# Nanobody design against a cysteine-rich CPCC domain-containing protein from Spirosomataceae

Target sequence: MTKYTCPCCGYRTMDLGPGHYEICPVCFWEDDPIQKQNPNYDGGANKVSLRAGQQNFINFGACEEDMRVYTRPPNNEELRDVDWRQLN

Starting nanobody (the binder, numbered sequentially): QVQLQESGGGLVQAGGSLRLSCKASGITSDFYRATWYRQAPGKERELVALIRRDGSTKTVDSVKGRFTISRDNVQNTVYLEMNNLKPEDTAVYYCNAVFGEGAQQYWGQGTQVTVSS

Modelled complex:
């Protein structure tokens, strides 16, 4: 029942706790703990930083443009985390 | 219909070797990534190694140099070669695979690895 919040898109999509490189099915962000701790770092598992990935999700529904073919909308169990905020 | 079946686990002495296999069946879309996780009693499931579509890999520091992940695209099978096994490697090892569109993720049932001192 407990789902963790994807740091990129803000939906509760993650089965594992933070930092286990789980892929969010909604935005396709790979949960790299270094990129979560350093939101401007683009040299991790994702080719964009967390900050850029958040903006990309808003703009076109995926953390990276190339990943749009893999994403899907959140389902009815994947609720938006009310405490999640886009980084400035 | 996609199913992942792990095999190759068992009991082994410290310093020994095992090869885990994760065979996928029922596949209808392109492979994206496969990952081995493990879970020791009383602990959370943790990443061990992953292999991506382009062949690139990541292995966590605690098993780096001892474990190698690889993939056979013809057999649709992912392997974890485990060498120089230590008692702290004792866990249930789970295969996770992500396939193409819709980020379809699947889990195997797990295979027990027990390393005796």

All structures and effects described here come from computational prediction and may not reflect real binding.

## 1. Y32N, R33Y, G100L

In the binder's CDR1, Y32 rests against the target's I23, F28, M67 and Y70. Binder R33 touches target I23, hydrogen-bonds to the Y21 backbone and forms a salt bridge with E30. G100, in CDR3, grazes target Y70.

Honestly, the triple mutant looks like a large step backward in prediction. It has no reliable placement on the target, possibly because it gives up both an aromatic ring and a positive charge in CDR1. The starting design remains the running best.

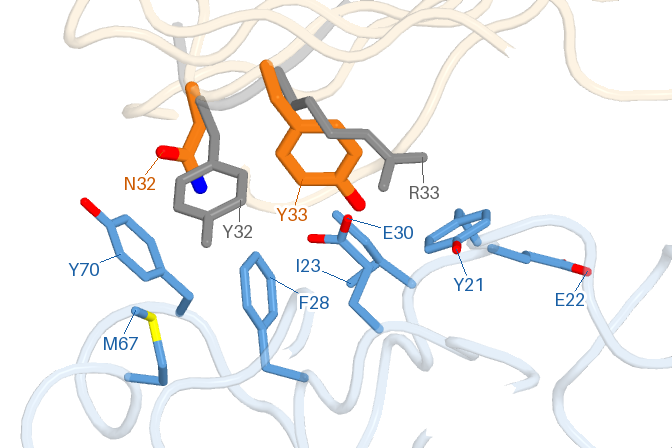
R33Y and Y32N laid onto the earlier pose near target Y21, I23, F28 and E30, with old side chains gray, new ones orange and target residues blue. These views use one predicted model apiece and draw its polar contacts as dashes; the description keeps to bonds found in a majority of the models.

## 2. Y32Q, L50F, G102A

Binder Y32 covers the target's hydrophobic patch around F28, L50 in CDR2 brushes target Y21, and G102 in CDR3 shares a backbone hydrogen bond with target Y70.

In silico, the variant's affinity declines steeply relative to the running best. Its position is uncertain. Polar glutamine probably suits the patch poorly, though the other mutations may contribute. None is kept.

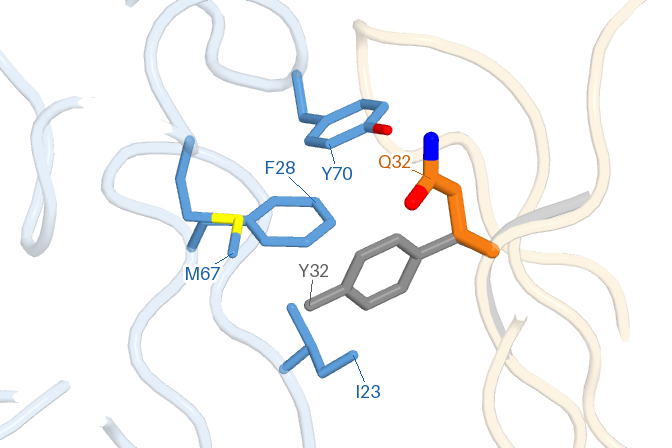
Y32Q laid onto the earlier pose, with target I23, F28, M67 and Y70.

## 3. Y32F, G100S

This variant removes the hydroxyl from binder Y32, beside target I23 and F28, and adds a small polar side chain at G100, near target Y70.

The substitutions reduce predicted affinity for the target and are dropped. Even with the ring preserved, no dependable binding mode emerges, and the loss cannot be assigned to either mutation.

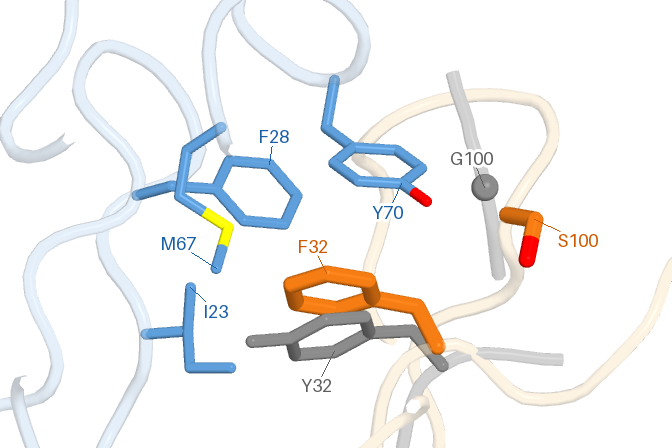
Y32F and G100S with target I23, F28, M67 and Y70.

## 4. V98W

Binder V98, in CDR3, touches only F28 on the target.

The V98W mutant looks like a predicted improvement and becomes the running best. Tryptophan reaches target I23 and P25 as well as F28, and this broader hydrophobic coverage likely helps in this setting. Nearby, binder G102 switches its backbone hydrogen bond from target Y70 to V69, which binder E101 now touches. Framework residue Y37 loses its bond to the target's H20 backbone.

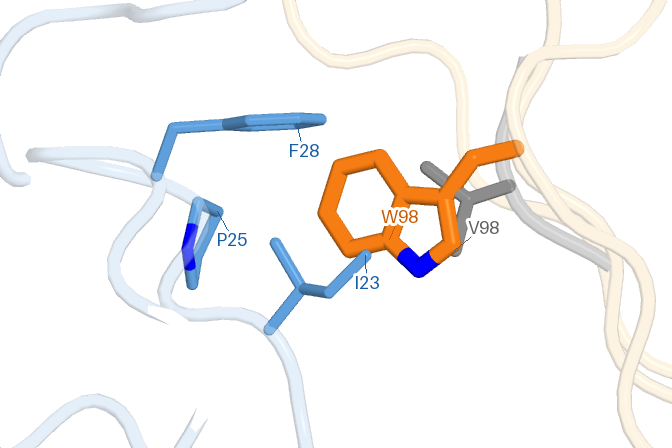
V98W with target I23, P25 and F28.

## 5. R33K, G100M

Binder R33 links the target's Y21 backbone, I23 and E30, while G100 hardly reaches target Y70.

In silico, affinity improves over the running best, and both mutations are carried forward. Lysine keeps arginine's interactions and also lies against target E30, while methionine settles against target Y70. Binder Y37 regains its hydrogen bond, although Y32 loses target M67 and Y70. A snugger charge pair, the added nonpolar contact, or both could explain the gain.

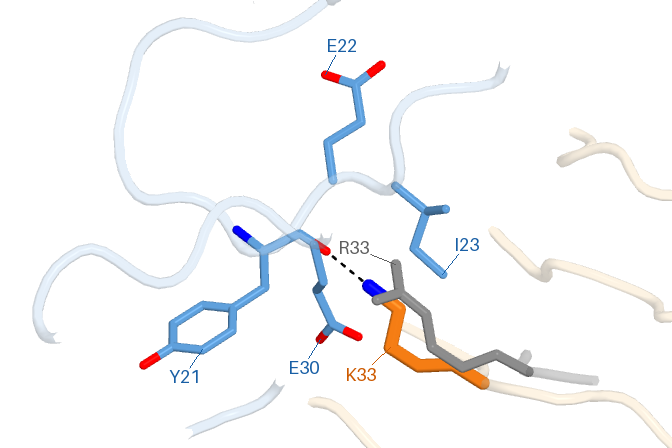
R33K with target Y21, E22, I23 and E30.

## 6. Y32V, K33R, L50F

Binder Y32 now contacts target I23 and F28, K33 holds the target's Y21 backbone and E30, and L50 leans on target Y21.

These substitutions lower the computed affinity and are discarded. The binder docks differently: V32 meets target F28, M67 and Y70, and F50 moves to target A45 and K47. R33 retains the salt bridge but lacks the backbone hydrogen bond. Losing these holds on target Y21 may be the cost.

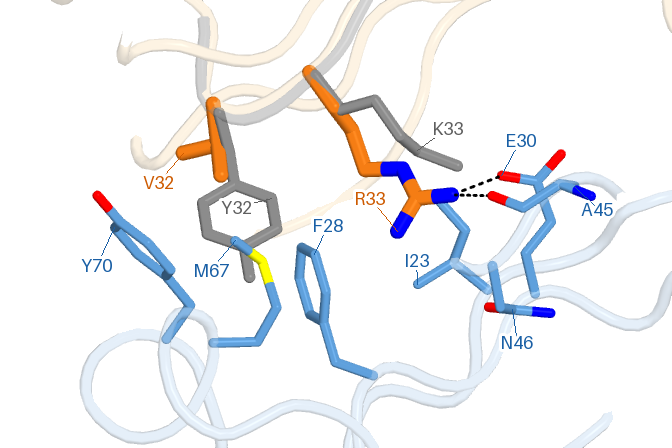
K33R and Y32V, with the old binder laid onto the new pose near target I23, F28, E30 and Y70.

## 7. A103G

Binder A103, in CDR3, sits against target Y70.

Honestly, the A103G mutant looks like a step backward in the model, so alanine stays. Glycine only skims target Y70, binder W98 trades that tyrosine for target P25, and binder Q105 loses hydrogen bonds to target D15 and E22. With tryptophan at 98, the alanine methyl may help seat the loop.

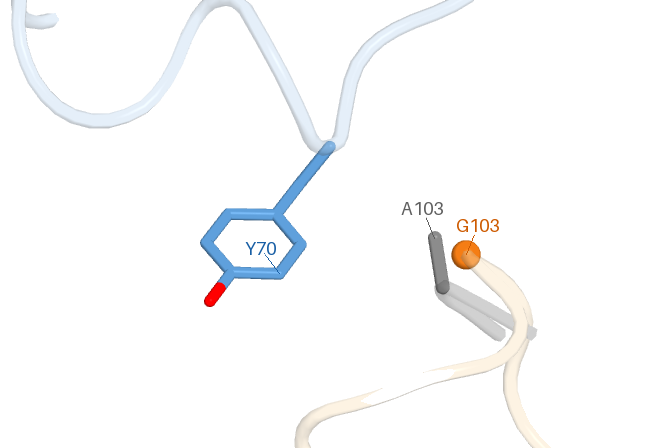
A103G with target Y70.

## 8. T57I, A103G

Binder T57, in CDR2, has no lasting contact with the target, while A103 touches target Y70.

In silico, the variant's affinity falls below that of the running best, and neither mutation is kept. I57 makes no consistent contact either, and binder W98 again shifts from target Y70 to P25. The result resembles A103G alone, suggesting that isoleucine adds little.

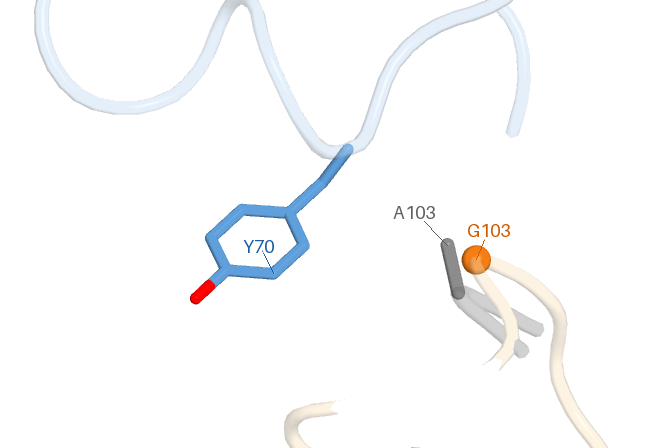
The A103G mutation beside target Y70.

## 9. D30S, A103G

Binder D30, in CDR1, makes no regular contact with the target. Its mutation is paired with removal of the A103 methyl next to target Y70.

The pair is about neutral with respect to predicted affinity, so the running best stands. Binder W98 shifts as before, and M100 picks up target F28. Serine seems to offset the cost of A103G, but it gains no contact of its own that would explain this.

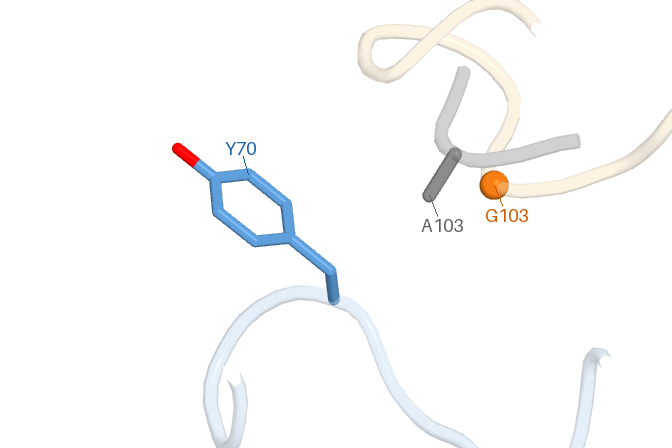
Position 103 changing from alanine to glycine, with target Y70.

## 10. K33V, L50I, M100L

Binder K33 pairs with target E30, L50 touches target Y21, and M100 touches target Y70.

This mutant looks like a major predicted setback and is set aside. The model cannot place it with confidence. Two swaps are conservative, but valine can form neither lysine's salt bridge nor its side-chain hydrogen bond, making K33V the leading suspect.

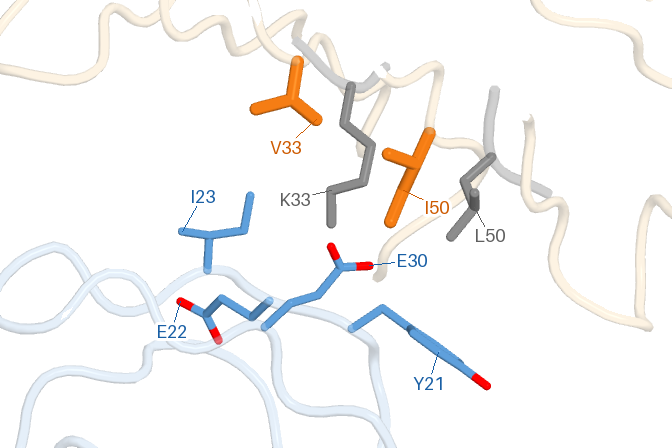
K33V and L50I with target Y21, E22, I23 and E30.

## 11. K33P, W98F, A103D

Binder K33 bonds to target Y21 and E30, W98 spans target I23, F28 and Y70, and A103 also meets Y70.

In silico, affinity drops far below that of the running best, which is retained. No clear docking arrangement appears. Proline removes the positive charge and may distort CDR1, while aspartate brings a negative charge toward an already acidic target.

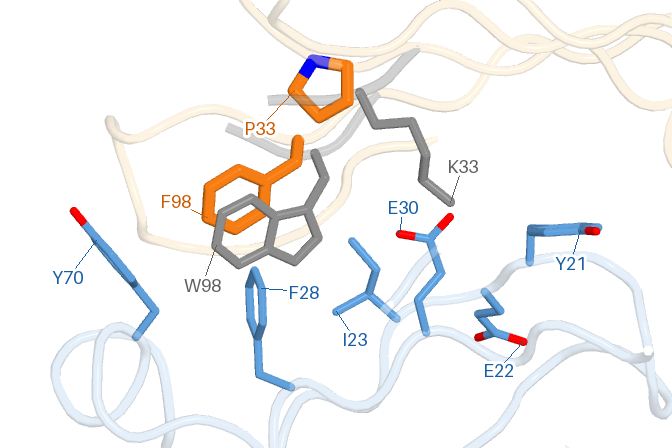
K33P and W98F laid onto the earlier pose, with target Y21, I23, F28, E30 and Y70.

## 12. K33I, W98V, M100G

Isoleucine replaces binder K33, the partner of target E30. Binder W98 and M100, both touching target Y70, revert to their starting residues.

The substitutions sharply reduce expected affinity and are not adopted. The binder has no well-defined position, yet it differs from the starting design only at 33. That points to a need for a long, positively charged side chain there, which hydrophobic bulk does not replace.

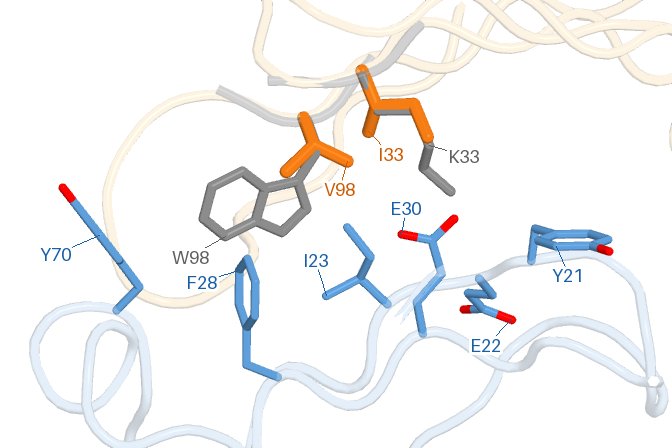
K33I and W98V laid onto the earlier pose, with target Y21, I23, F28, E30 and Y70.

## 13. R52Y, W98Y, M100G

Binder R52, in CDR2, forms another salt bridge with target E30. W98 covers target I23, F28 and Y70, and M100 adjoins Y70.

Honestly, the mutant looks like a step backward in prediction, and it is dropped. In a changed pose, Y52 meets target K47, Y98 touches target I23, F28 and M67, and G100 makes only glancing contacts. The missing salt bridge may have helped orient the binder, though the CDR3 mutations could matter too.

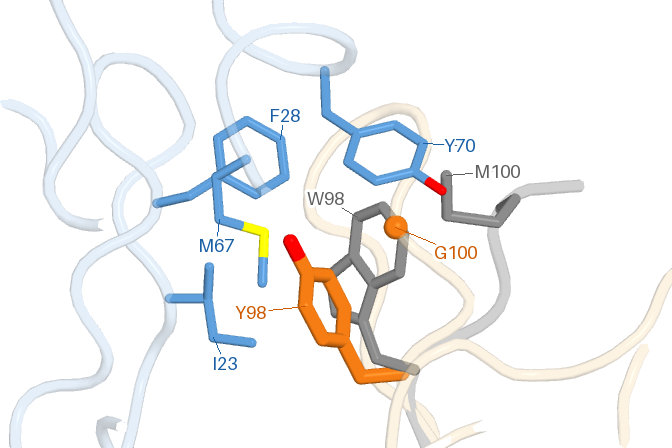
W98Y and M100G, with the old binder laid onto the new pose near target I23, F28, M67 and Y70.

## 14. Y32D, R52P, K58H

Binder Y32 lies on target I23 and F28, R52 pairs with target E30, and K58 in CDR2 rests along target Y21.

In silico, the variant's affinity declines heavily, leaving the running best unchanged. Its placement is unresolved. Putting an acid on a hydrophobic patch and removing two basic residues plausibly works against this negatively charged target.

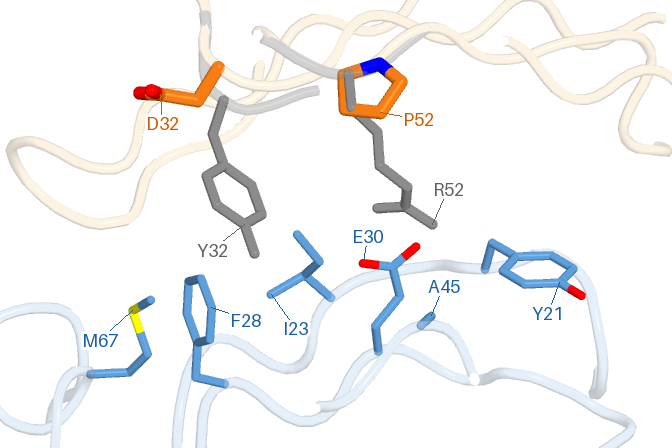
Y32D and R52P laid onto the earlier pose, with target Y21, I23, F28 and E30.

## 15. R53W, W98V, A103G

Binder R53, in CDR2, initially hydrogen-bonded to target Y70 but has no persistent contact in the running best. W98 touches target I23, F28 and Y70, and A103 touches Y70.

The substitutions enhance predicted affinity, and all three enter the running best. W53 makes no sustained contact, V98 touches just target F28, and G103 grazes target F28 and Y70. Binder Y32 recovers target Y70 as M100 loses it, and binder Q105 exchanges target D15 and E22 for the I23 backbone.

Smaller CDR3 side chains may let the binder settle differently, but the contacts do not fully explain the gain. Tryptophan at 98 and alanine at 103 appear useful only in some combinations.

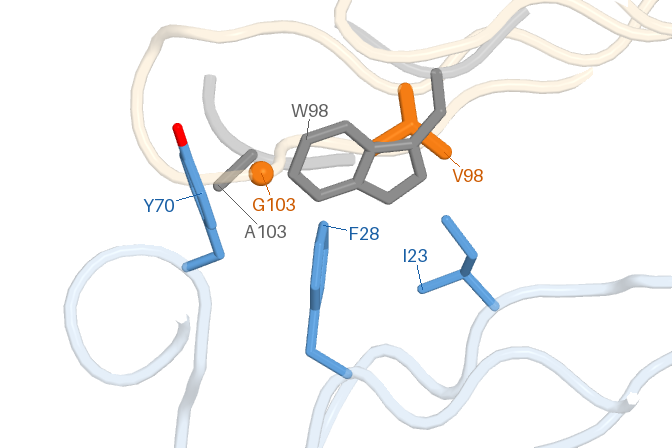
W98V and A103G with target I23, F28 and Y70.

## 16. G102D

Binder G102 lightly touches target V69 and Y70.

The G102D mutant looks like a step backward in the model, so glycine stays. Aspartate only brushes target Y70. Binder M100 gains a backbone hydrogen bond to that residue, while Q105 leaves the target's I23 backbone for E22. The loop may need glycine's flexibility, and the new charge finds no partner.

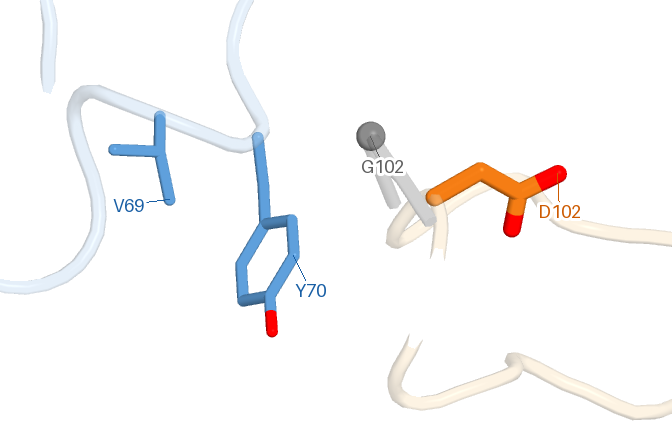
G102D with target V69 and Y70.

## 17. Q105R

Binder Q105, in CDR3, hydrogen-bonds to the target's I23 backbone.

In silico, the Q105R variant's affinity declines relative to the running best, and glutamine is retained. Arginine touches target I23, bonds to the Y21 backbone and forms a salt bridge with E30, but binder L47 loses its hold on target H20. Binder K33 and R52 already engage E30, so a further positive charge may crowd the site.

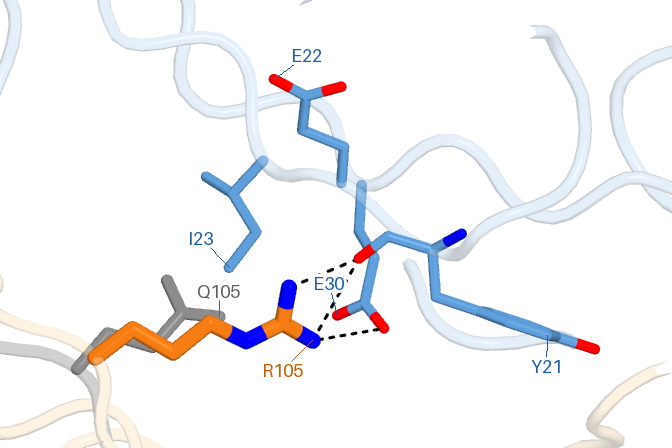
Q105R, with the old binder laid onto the new pose near target Y21, E22, I23 and E30.

## 18. Y32H, K33G

Binder Y32 contacts target I23, F28 and Y70, while K33 engages target Y21, I23 and E30.

The substitutions greatly reduce predicted affinity and are not kept. No trustworthy pose emerges. Glycine removes the charged anchor, and histidine likely covers the hydrophobic patch less well.

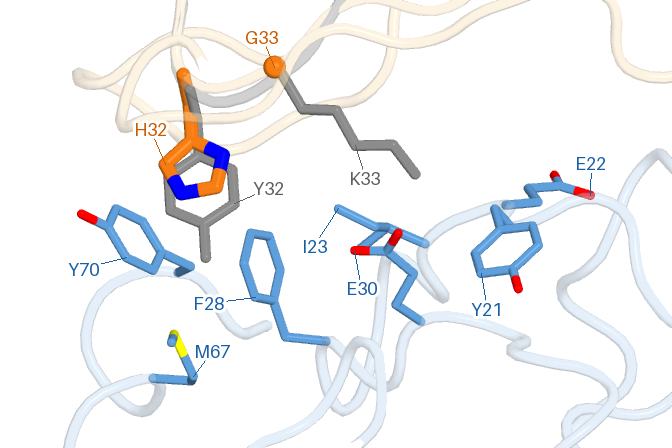
Y32H and K33G laid onto the earlier pose, with target Y21, I23, F28, E30 and Y70.

## The best design and what the target wants

The best design is variant 15, which carries R33K, R53W, G100M and A103G relative to the start. It has a confidently modelled interface and is predicted to bind far better than the starting design.

Final sequence: QVQLQESGGGLVQAGGSLRLSCKASGITSDFYKATWYRQAPGKERELVALIRWDGSTKTVDSVKGRFTISRDNVQNTVYLEMNNLKPEDTAVYYCNAVFMEGGQQYWGQGTQVTVSS

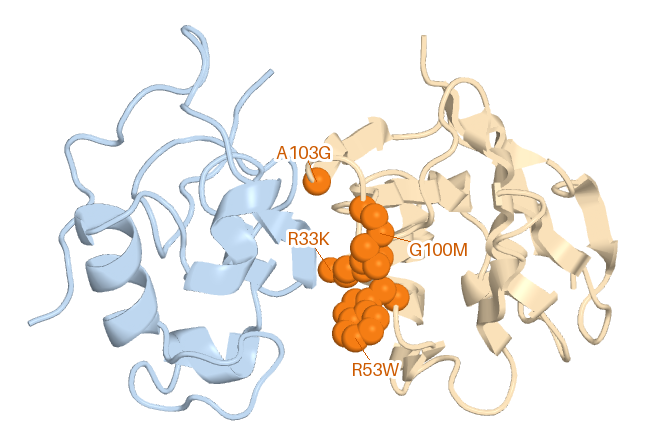
The final complex, with the target pale blue, the binder pale orange and side chains that differ from the start as orange spheres.

The predictions favor long, basic side chains at binder positions 33 and 52, both paired with target E30, with K33 also bonding to the target's Y21 backbone. They favor tyrosine at 32 over the target's I23, F28 and Y70, although every replacement there came with other mutations. Position 98 suits a hydrophobic residue against target F28, either tryptophan or valine depending on the rest of the binder. The best design keeps glycine at 102 and neutral glutamine at 105.

The framework carries much of the remaining interface. Binder Y37, R45 and W107 surround target L16, Y37 and L47 hydrogen-bond to target H20, and W107 bonds to target D15. The nonpolar parts of binder L47, L50 and K58 enclose target Y21.

The predictions argue against uncharged residues at 33, small or strongly polar residues at 32, aspartate at 102 and arginine at 105. An extra salt bridge or a larger side chain is not reliably a gain, so each is best judged by its effect on the surrounding contacts.